Mutating a nanobody against a MoaD family protein

The target is a MoaD family protein from unclassified Candidatus Bathyarchaeota.

Target sequence: MGEKDTLRVKVRYFTTLRELAGRAEEELVIKEGSTLADLIEEVASKYGKEAREYLYHRGKLERAYQAVYFLINGKNSKVLSGLKTRLRDGDVVAIIPPIGGGELEHGASSSPGKTAL

Starting nanobody, numbered sequentially along the chain: EVQLVESGGGLVQAGGSLRLSCVASGINLKNNPLAWYRQPPGNERDWVATIFLDYTWYADSVKGRFTVSRDNAKNTLYLQMNSLEPEDTATYYCWDDNKNIWGQGTLVTVSS

Backbone model:
């Protein structure tokens, strides 16, 4: 059994997150054994403070998790293992934020027009 | 506040077809992913299909036989089931996993 230390997952972005990423989808390479929570951190780190504030609430992922749909191959992560769901090579993860700003309002309300990149 | 009402189930011979409907209120289908689940007698609920915008996803067991669709004007989700098999016998539910609300479901019985 050869050593395998990375996974390739496709991430699909919707609504505001698509605008922040500047693309509809991409392939990310992540460490083997990574969970949904780890993938969300990769996305937040890649696209800067505005993406992070959208994916976290007061630095806590679990609140954004209740409002954001995270689909893994079409299944909502809530019917899997939630944020602890382990990802597999070739998984497709759709990140679907709620439409409107109400559920994610705190960190996102301070400077909506700024470009961090 | 969100309500999902399934209909269209019934008794059908193997090889036949049915079209299920799910009328939603309190949620806008065009802005929220919705899914079909089924619960076979004596078993846990299984995921069947999901739709969001123009994207659809299917369980391997139903690919090529089932089609999920929606009518945004009627806020209604559909499941067209073709080439039905006795294993498809179940109560079918539509569901938004983030809202944690289930309807009564609609029973589909496929006889051999």
């Amino acid at each position: 059994m050869g050593e395998k230390d990375t996974l390739r997952v496709k991430v699909r972005y919707f609504t505001t997150l698509r605008e922040l990423a500047g693309r509809a989808e991409e392939e990310l390479v992540i460490k083997e054994g990574s969970t949904l929570a780890d993938l969300i951190e990769e996305v937040a780190s890649k696209y800067g403070k505005e993406a992070r504030e959208y994916l976290y609430h007061r630095g806590k992922l679990e609140r954004a998790y209740q409002a954001v749909y995270f689909l893994i191959n079409g299944k909502n992560s809530k019917v899997l293992s939630g944020l602890k769901t382990r990802l597999r090579d070739g998984d497709v993860v759709a990140i679907i934020p709620p439409i409107g700003g109400g559920e994610l309002e705190h960190g996102a309300s301070s400077s909506p027009g700024k470009t961090a990149l | 506040e969100v309500q999902l009402v399934e209909s269209g189930g019934g008794l059908v011979q193997a090889g036949g077809s049915l079209r299920l409907s799910c009328v939603a209120s309190g949620i806008n289908l065009k802005n929220n992913p919705l899914a079909w689940y089924r619960q076979p007698p004596g078993n846990e609920r299984d995921w069947v299909a999901t739709i969001f915008l123009d994207y659809t996803w299917y369980a391997d067991s139903v690919k090529g036989r089932f089609t999920v669709s929606r009518d945004n004007a009627k806020n209604t989700l559909y499941l067209q089931m073709n080439s039905l098999e006795p294993e498809d016998t179940a109560t079918y539910y539509c569901w938004d996993d983030n809202k944690n609300i289930w309807g009564q479901g609609t029973l589909v019985t496929v006889s051999s």

However plausible they seem, all structures and binding effects here are computed, not measured.

1. In the binder's CDR2, T50 hydrogen-bonds to the backbone of target G74, and W57 covers target L71, N73 and G74. What do T to L at position 50 and W to N at position 57 do to predicted affinity? Prediction: They reduce it sharply, so the starting nanobody remains the working design. No reliable pose emerges. Leucine lacks the hydroxyl and asparagine the broad ring, and either loss could matter.

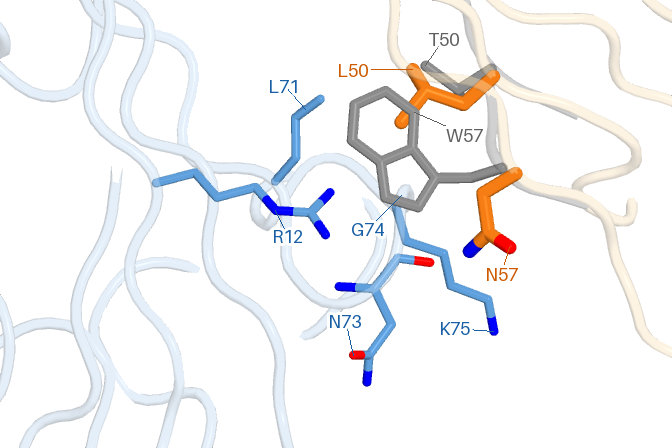
T to L at position 50 and W to N at position 57, overlaid on the earlier pose near target L71 and G74, with old side chains gray, new ones orange and target residues blue. Only one of the repeated predictions is pictured each time, with dashes for its possible hydrogen bonds; the description keeps to bonds found in a majority of the models.

2. Binder P33 in CDR1 touches target Y69 and I96. In CDR2, F52 meets target F14 and I96, and L53 meets F14. Would P to V at position 33, F to L at position 52 and L to N at position 53 give a better predicted binder? Prediction: No, a much worse one, without a dependable pose. Together they probably weaken the cover over this hydrophobic patch.

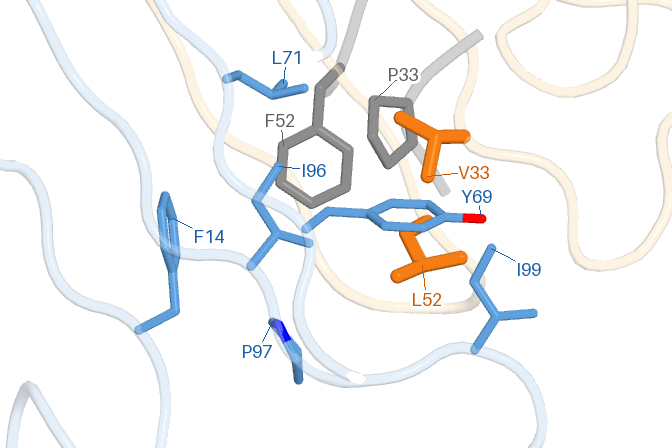
P to V at position 33 and F to L at position 52, near target F14, Y69 and I96.

3. In CDR3, binder D97 touches target N76, while N98 lies against target Y69 and hydrogen-bonds to N76 and K78. With D to F at position 97 and N to Q at position 98, is affinity expected to rise or fall? Prediction: It falls. The binder shifts, and both new residues make backbone hydrogen bonds to Y69. These may not compensate for the bonds that binder N32, D96 and N98 give up.

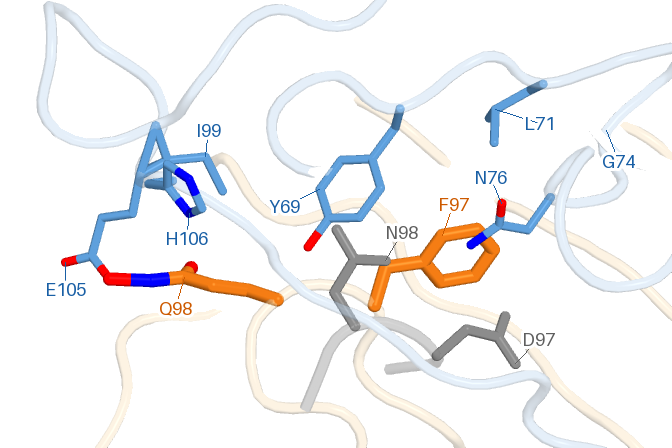
D to F at position 97 and N to Q at position 98 near target Y69 and N76, with the old binder overlaid on the new pose.

4. Take the same residues, which face target Y69, N76 and K78. What is the computed verdict on D to S at position 97 and N to D at position 98? Prediction: Indifferent, with no real change, and the working design stays. In a shifted pose, S97 hydrogen-bonds to N76 and D98 to Y69, perhaps balancing the contacts lost.

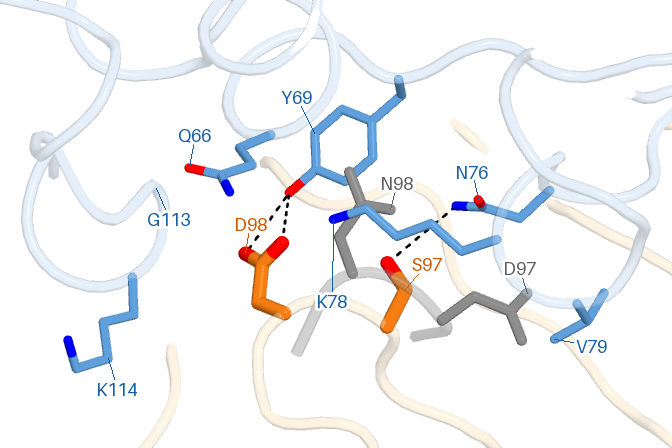
D to S at position 97 and N to D at position 98, near target Y69, N76 and K78.

5. Binder T50 bonds to target G74, L53 touches target F14, and D97 touches target N76. How does predicted affinity respond to T to P at position 50, L to N at position 53 and D to N at position 97? Prediction: It drops steeply, leaving no trustworthy pose. Proline removes the hydroxyl and may distort the backbone, though the blame cannot be divided.

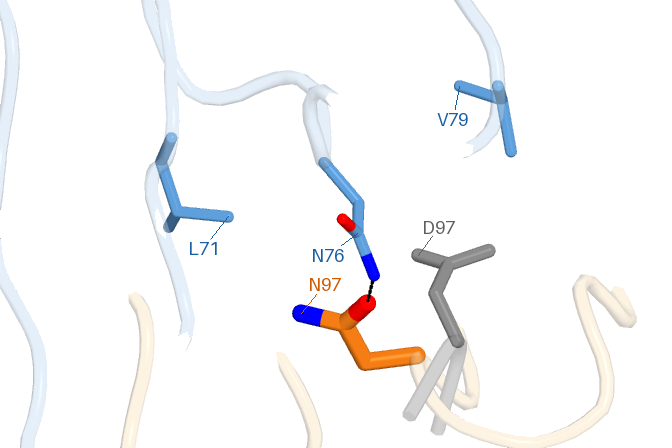
D to N at position 97, near target L71, N76 and V79.

6. Binder P33 and N98 both touch target Y69, and N98 also bonds to target N76 and K78. Should we expect a better binder from P to L at position 33 and N to G at position 98? Prediction: No, a worse one. As the pose moves, L33 reaches target Y69, L71 and I99, but G98 only grazes Y69. Lost hydrogen bonds, including those of binder N32 and D96 to Y69, may outweigh the new packing.

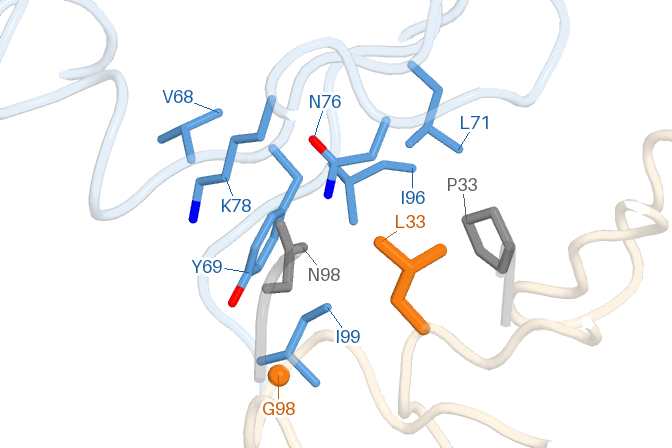
P to L at position 33 and N to G at position 98, near target Y69, L71 and N76.

7. Binder N31 in CDR1 rests against target I99, and F52 against target F14 and I96. Do N to P at position 31 and F to D at position 52 gain or lose modelled affinity? Prediction: They lose a great deal, and the pose becomes uncertain. Burying a charge against hydrophobic side chains is a likely cost.

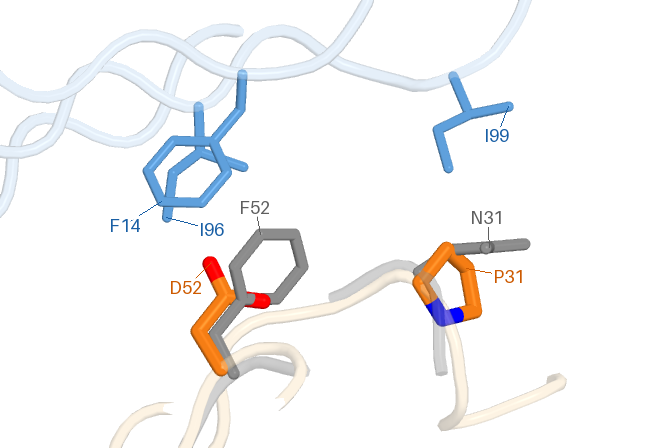
N to P at position 31 and F to D at position 52, overlaid on the earlier pose near target F14, I96 and I99.

8. Return to binder P33 and N98, both in contact with target Y69. What is the computed verdict on P to K at position 33 and N to R at position 98? Prediction: Unfavorable, with far weaker binding and no settled pose. Lysine probably suits the hydrophobic site beside target I96 poorly, but the mutations are not separated.

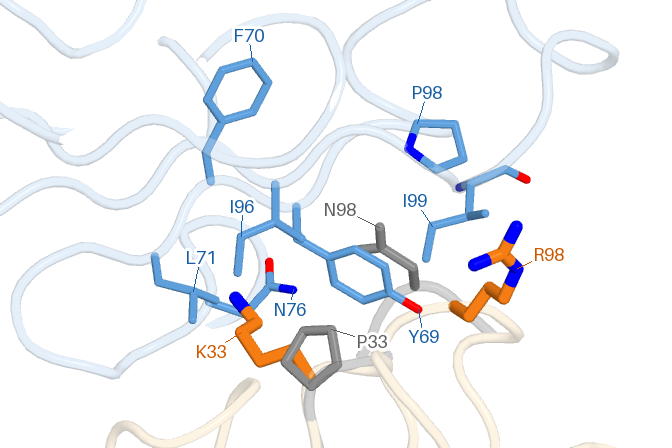
P to K at position 33 and N to R at position 98, overlaid on the earlier pose near target Y69 and I96.

9. Binder N31 touches target I99, while D96 in CDR3 hydrogen-bonds to target Y69 and N98 lies against it. What do N to D at position 31, D to M at position 96 and N to R at position 98 do to predicted affinity? Prediction: They reduce it greatly. No credible pose forms, so contacts cannot identify the cause.

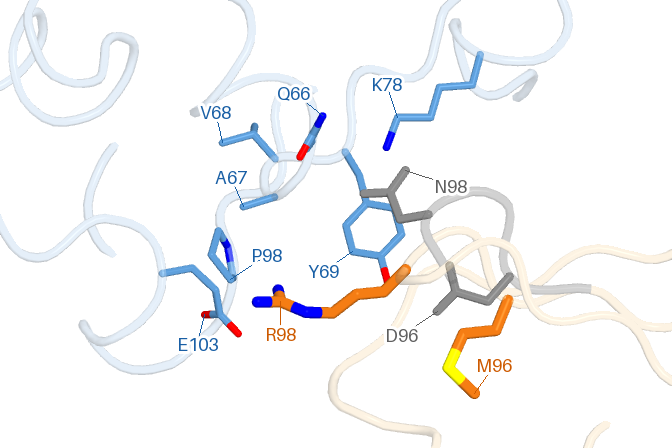
D to M at position 96 and N to R at position 98, overlaid on the earlier pose near target Y69 and K78.

10. Binder N31, P33 and F52 together cover target I99, Y69, I96 and F14. Would N to M at position 31, P to L at position 33 and F to G at position 52 improve predicted binding? Prediction: No, it is much worse, with no convincing pose. Glycine plausibly leaves a cavity where the ring was.

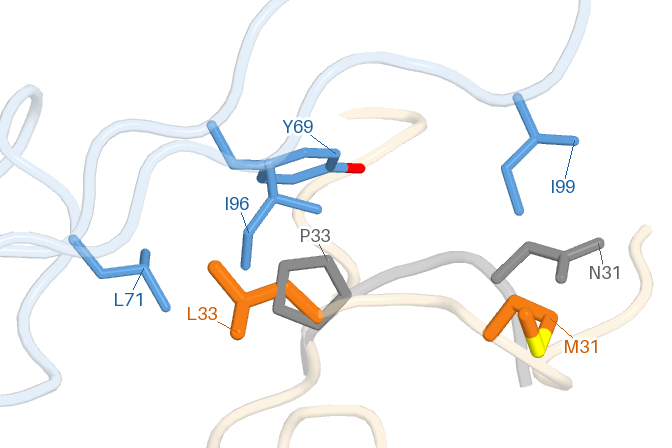
N to M at position 31 and P to L at position 33, overlaid on the earlier pose near target Y69, I96 and I99.

11. Binder T50 bonds to target G74, and Y55 in CDR2 lies against target R12 and F14. Is affinity expected to rise or fall with T to Q at position 50 and Y to W at position 55? Prediction: It falls a long way, and the binder cannot be placed reliably. Glutamine can hydrogen-bond but may be too long here.

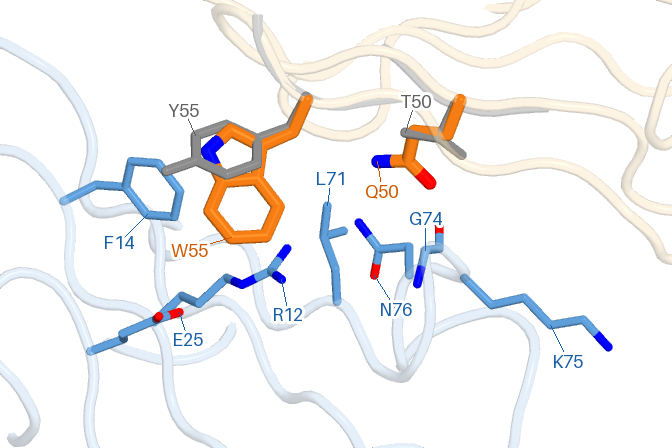
T to Q at position 50 and Y to W at position 55, overlaid on the earlier pose near target R12, F14 and G74.

12. Binder Y55 touches target R12 and F14, and N98 bonds to target N76 and K78. What is the computed verdict on Y to W at position 55 with N to S at position 98? Prediction: Unfavorable, with weaker binding. The pose shifts, and S98 merely brushes target Y69, a possible cause. W55 keeps the tyrosine's contacts, which suggests that Q50 was the larger problem in the previous variant.

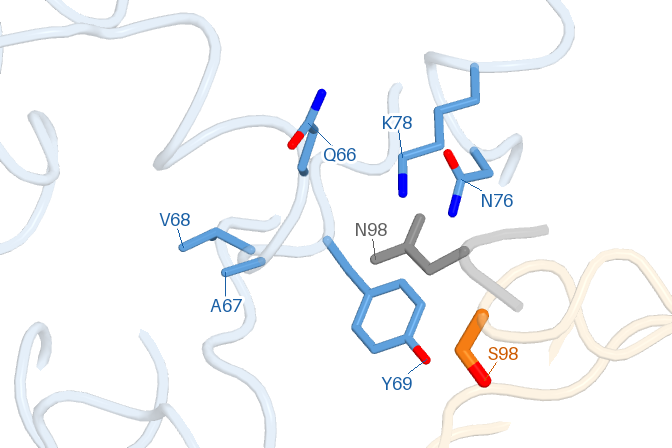
N to S at position 98, near target Y69, N76 and K78.

13. Binder N32 in CDR1 and K99 in CDR3 hydrogen-bond to target Y69, which P33 also touches. What do N to A at position 32, P to L at position 33 and K to H at position 99 do to predicted affinity? Prediction: They raise it, and this becomes the working design. In a shifted pose, L33 sits against target Y69 and L71, A32 skims target I99, and H99 has no lasting contact. Hydrophobic packing may replace the bonds to Y69, although L33 also appeared in poorer variants and cannot take sole credit.

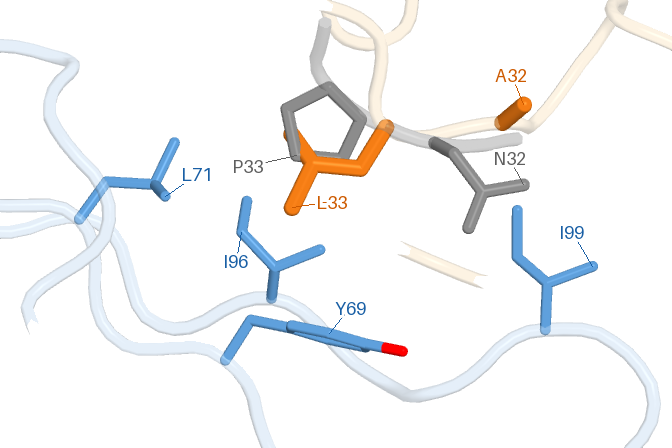
N to A at position 32 and P to L at position 33, near target Y69, L71 and I99.

14. Binder D97 now hydrogen-bonds to target N76, and N31 touches target I99. Should we expect a better binder from N to D at position 31 and D to L at position 97? Prediction: No, a far worse one. L97 lies against N76 and makes a backbone hydrogen bond to target Y69, while D31 hardly reaches I99. A charge near that isoleucine may be costly, but the contacts do not explain so large a drop.

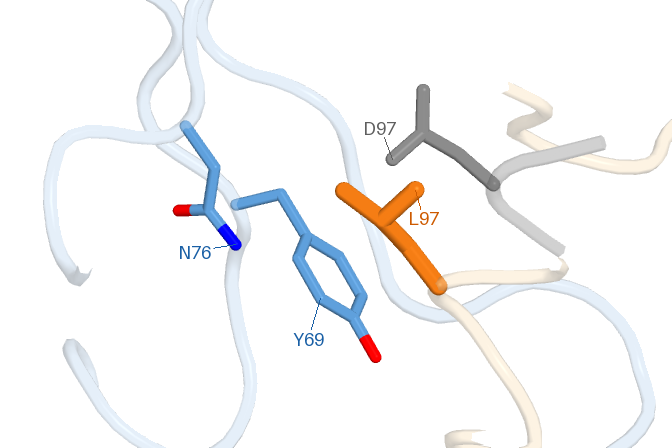
D to L at position 97, near target Y69 and N76.

15. Binder F52 meets target F14 and I96, and N98 now rests on target I99. Do F to Y at position 52 and N to R at position 98 gain or lose modelled affinity? Prediction: They gain it, and both enter the working design. Y52 preserves the ring's contacts. R98 stretches along target Y69 and I99 and hydrogen-bonds to the backbone of target P97. That reach may help, but R98 accompanied steep losses earlier, so its value probably depends on its neighbors.

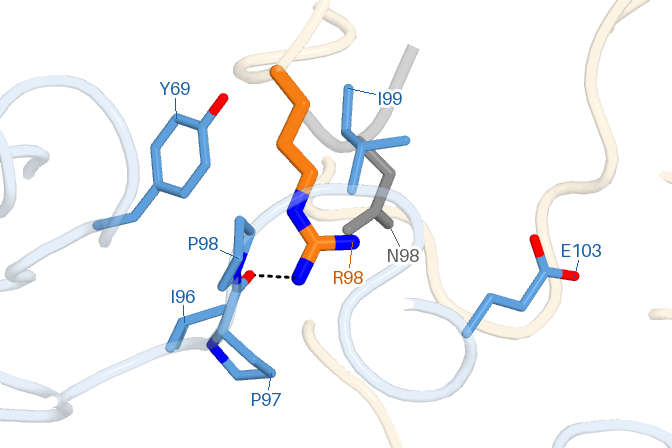
N to R at position 98, near target Y69, P97 and I99.

16. Binder W57 covers target L71, N73, G74 and A94, and D97 bonds to target N76. What is the computed verdict on W to Y at position 57 and D to M at position 97? Prediction: Favorable, with stronger binding, and both join the working design. The pose adjusts. Y57 stays against N73 and G74 and hydrogen-bonds to target R12, while flexible M97 fits against L71 and N76. Either could supply the gain.

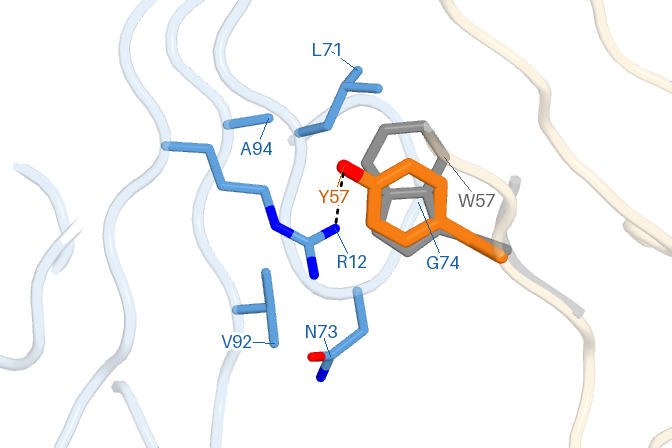
W to Y at position 57, near target R12, N73 and G74.

17. Binder Y55 and Y57 both engage target R12, and R98 bonds to target P97. What happens to predicted affinity with Y to L at position 55, Y to N at position 57 and R to N at position 98? Prediction: It plunges, and no clear pose remains. The smaller residues probably cannot span the same surface.

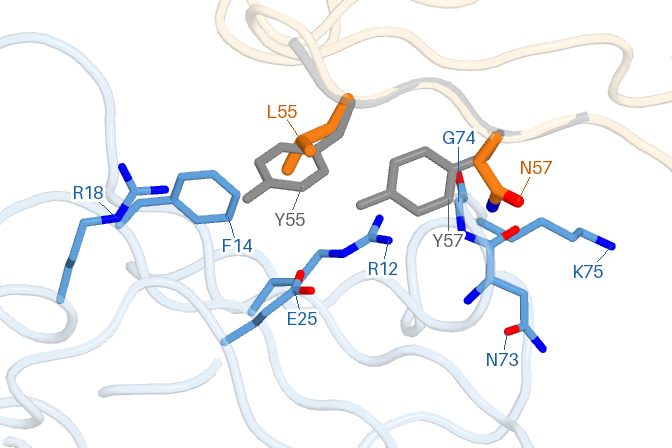
Y to L at position 55 and Y to N at position 57, overlaid on the earlier pose near target R12, F14 and N73.

18. Binder T50 fits against and bonds to target G74, while Y55 covers target R12 and F14. Would T to H at position 50 and Y to A at position 55 give a better predicted binder? Prediction: No, a much worse one, lacking a reliable pose. Histidine may crowd G74, while alanine would leave F14 less covered.

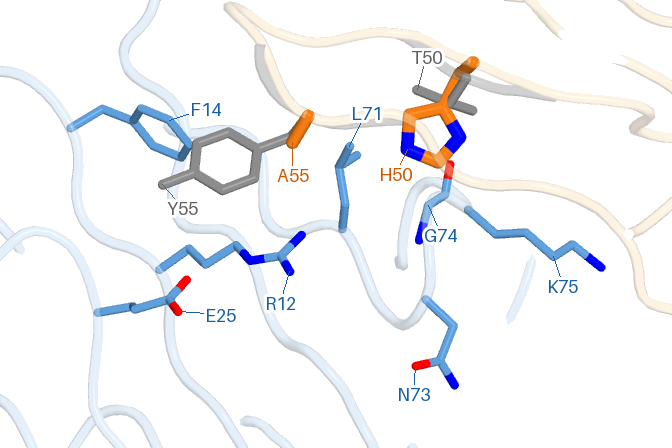
T to H at position 50 and Y to A at position 55, overlaid on the earlier pose near target R12, F14 and G74.

The best design is variant 16, which also carries the mutations of variants 13 and 15. It is predicted to bind far better than the starting nanobody, with a confidently modelled interface.

Final sequence: EVQLVESGGGLVQAGGSLRLSCVASGINLKNALLAWYRQPPGNERDWVATIYLDYTYYADSVKGRFTVSRDNAKNTLYLQMNSLEPEDTATYYCWDMRHNIWGQGTLVTVSS

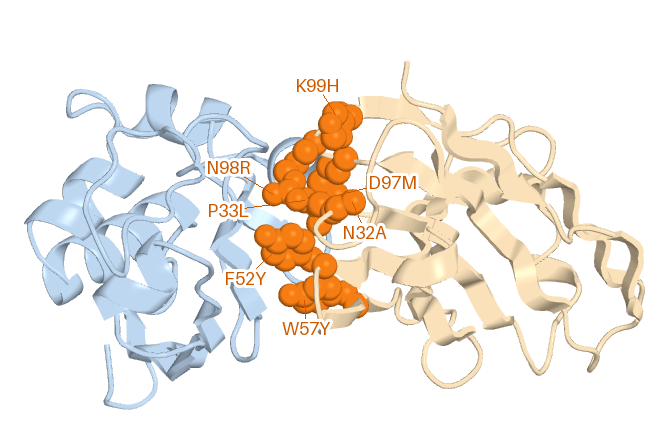
The final complex, with the target pale blue, the binder pale orange and side chains that differ from the start as orange spheres.

What does this target want? The predictions favor hydrophobic cover over target F14, Y69, L71 and I96, supplied by binder L33, an aromatic ring at position 52, L53, Y55 and M97. They favor small, hydroxyl-bearing T50 at the backbone of target G74, with framework W47 alongside. In this setting they also favor binder Y57 bonding to target R12, and long R98 reaching the backbone of target P97, with H99 against target I99.

The predictions argue against replacing binder T50 or N31, removing the rings at positions 52, 55 and 57, or placing a charge at position 33 or 52. Every variant combines mutations, so these preferences are inferences and may change with the surrounding residues.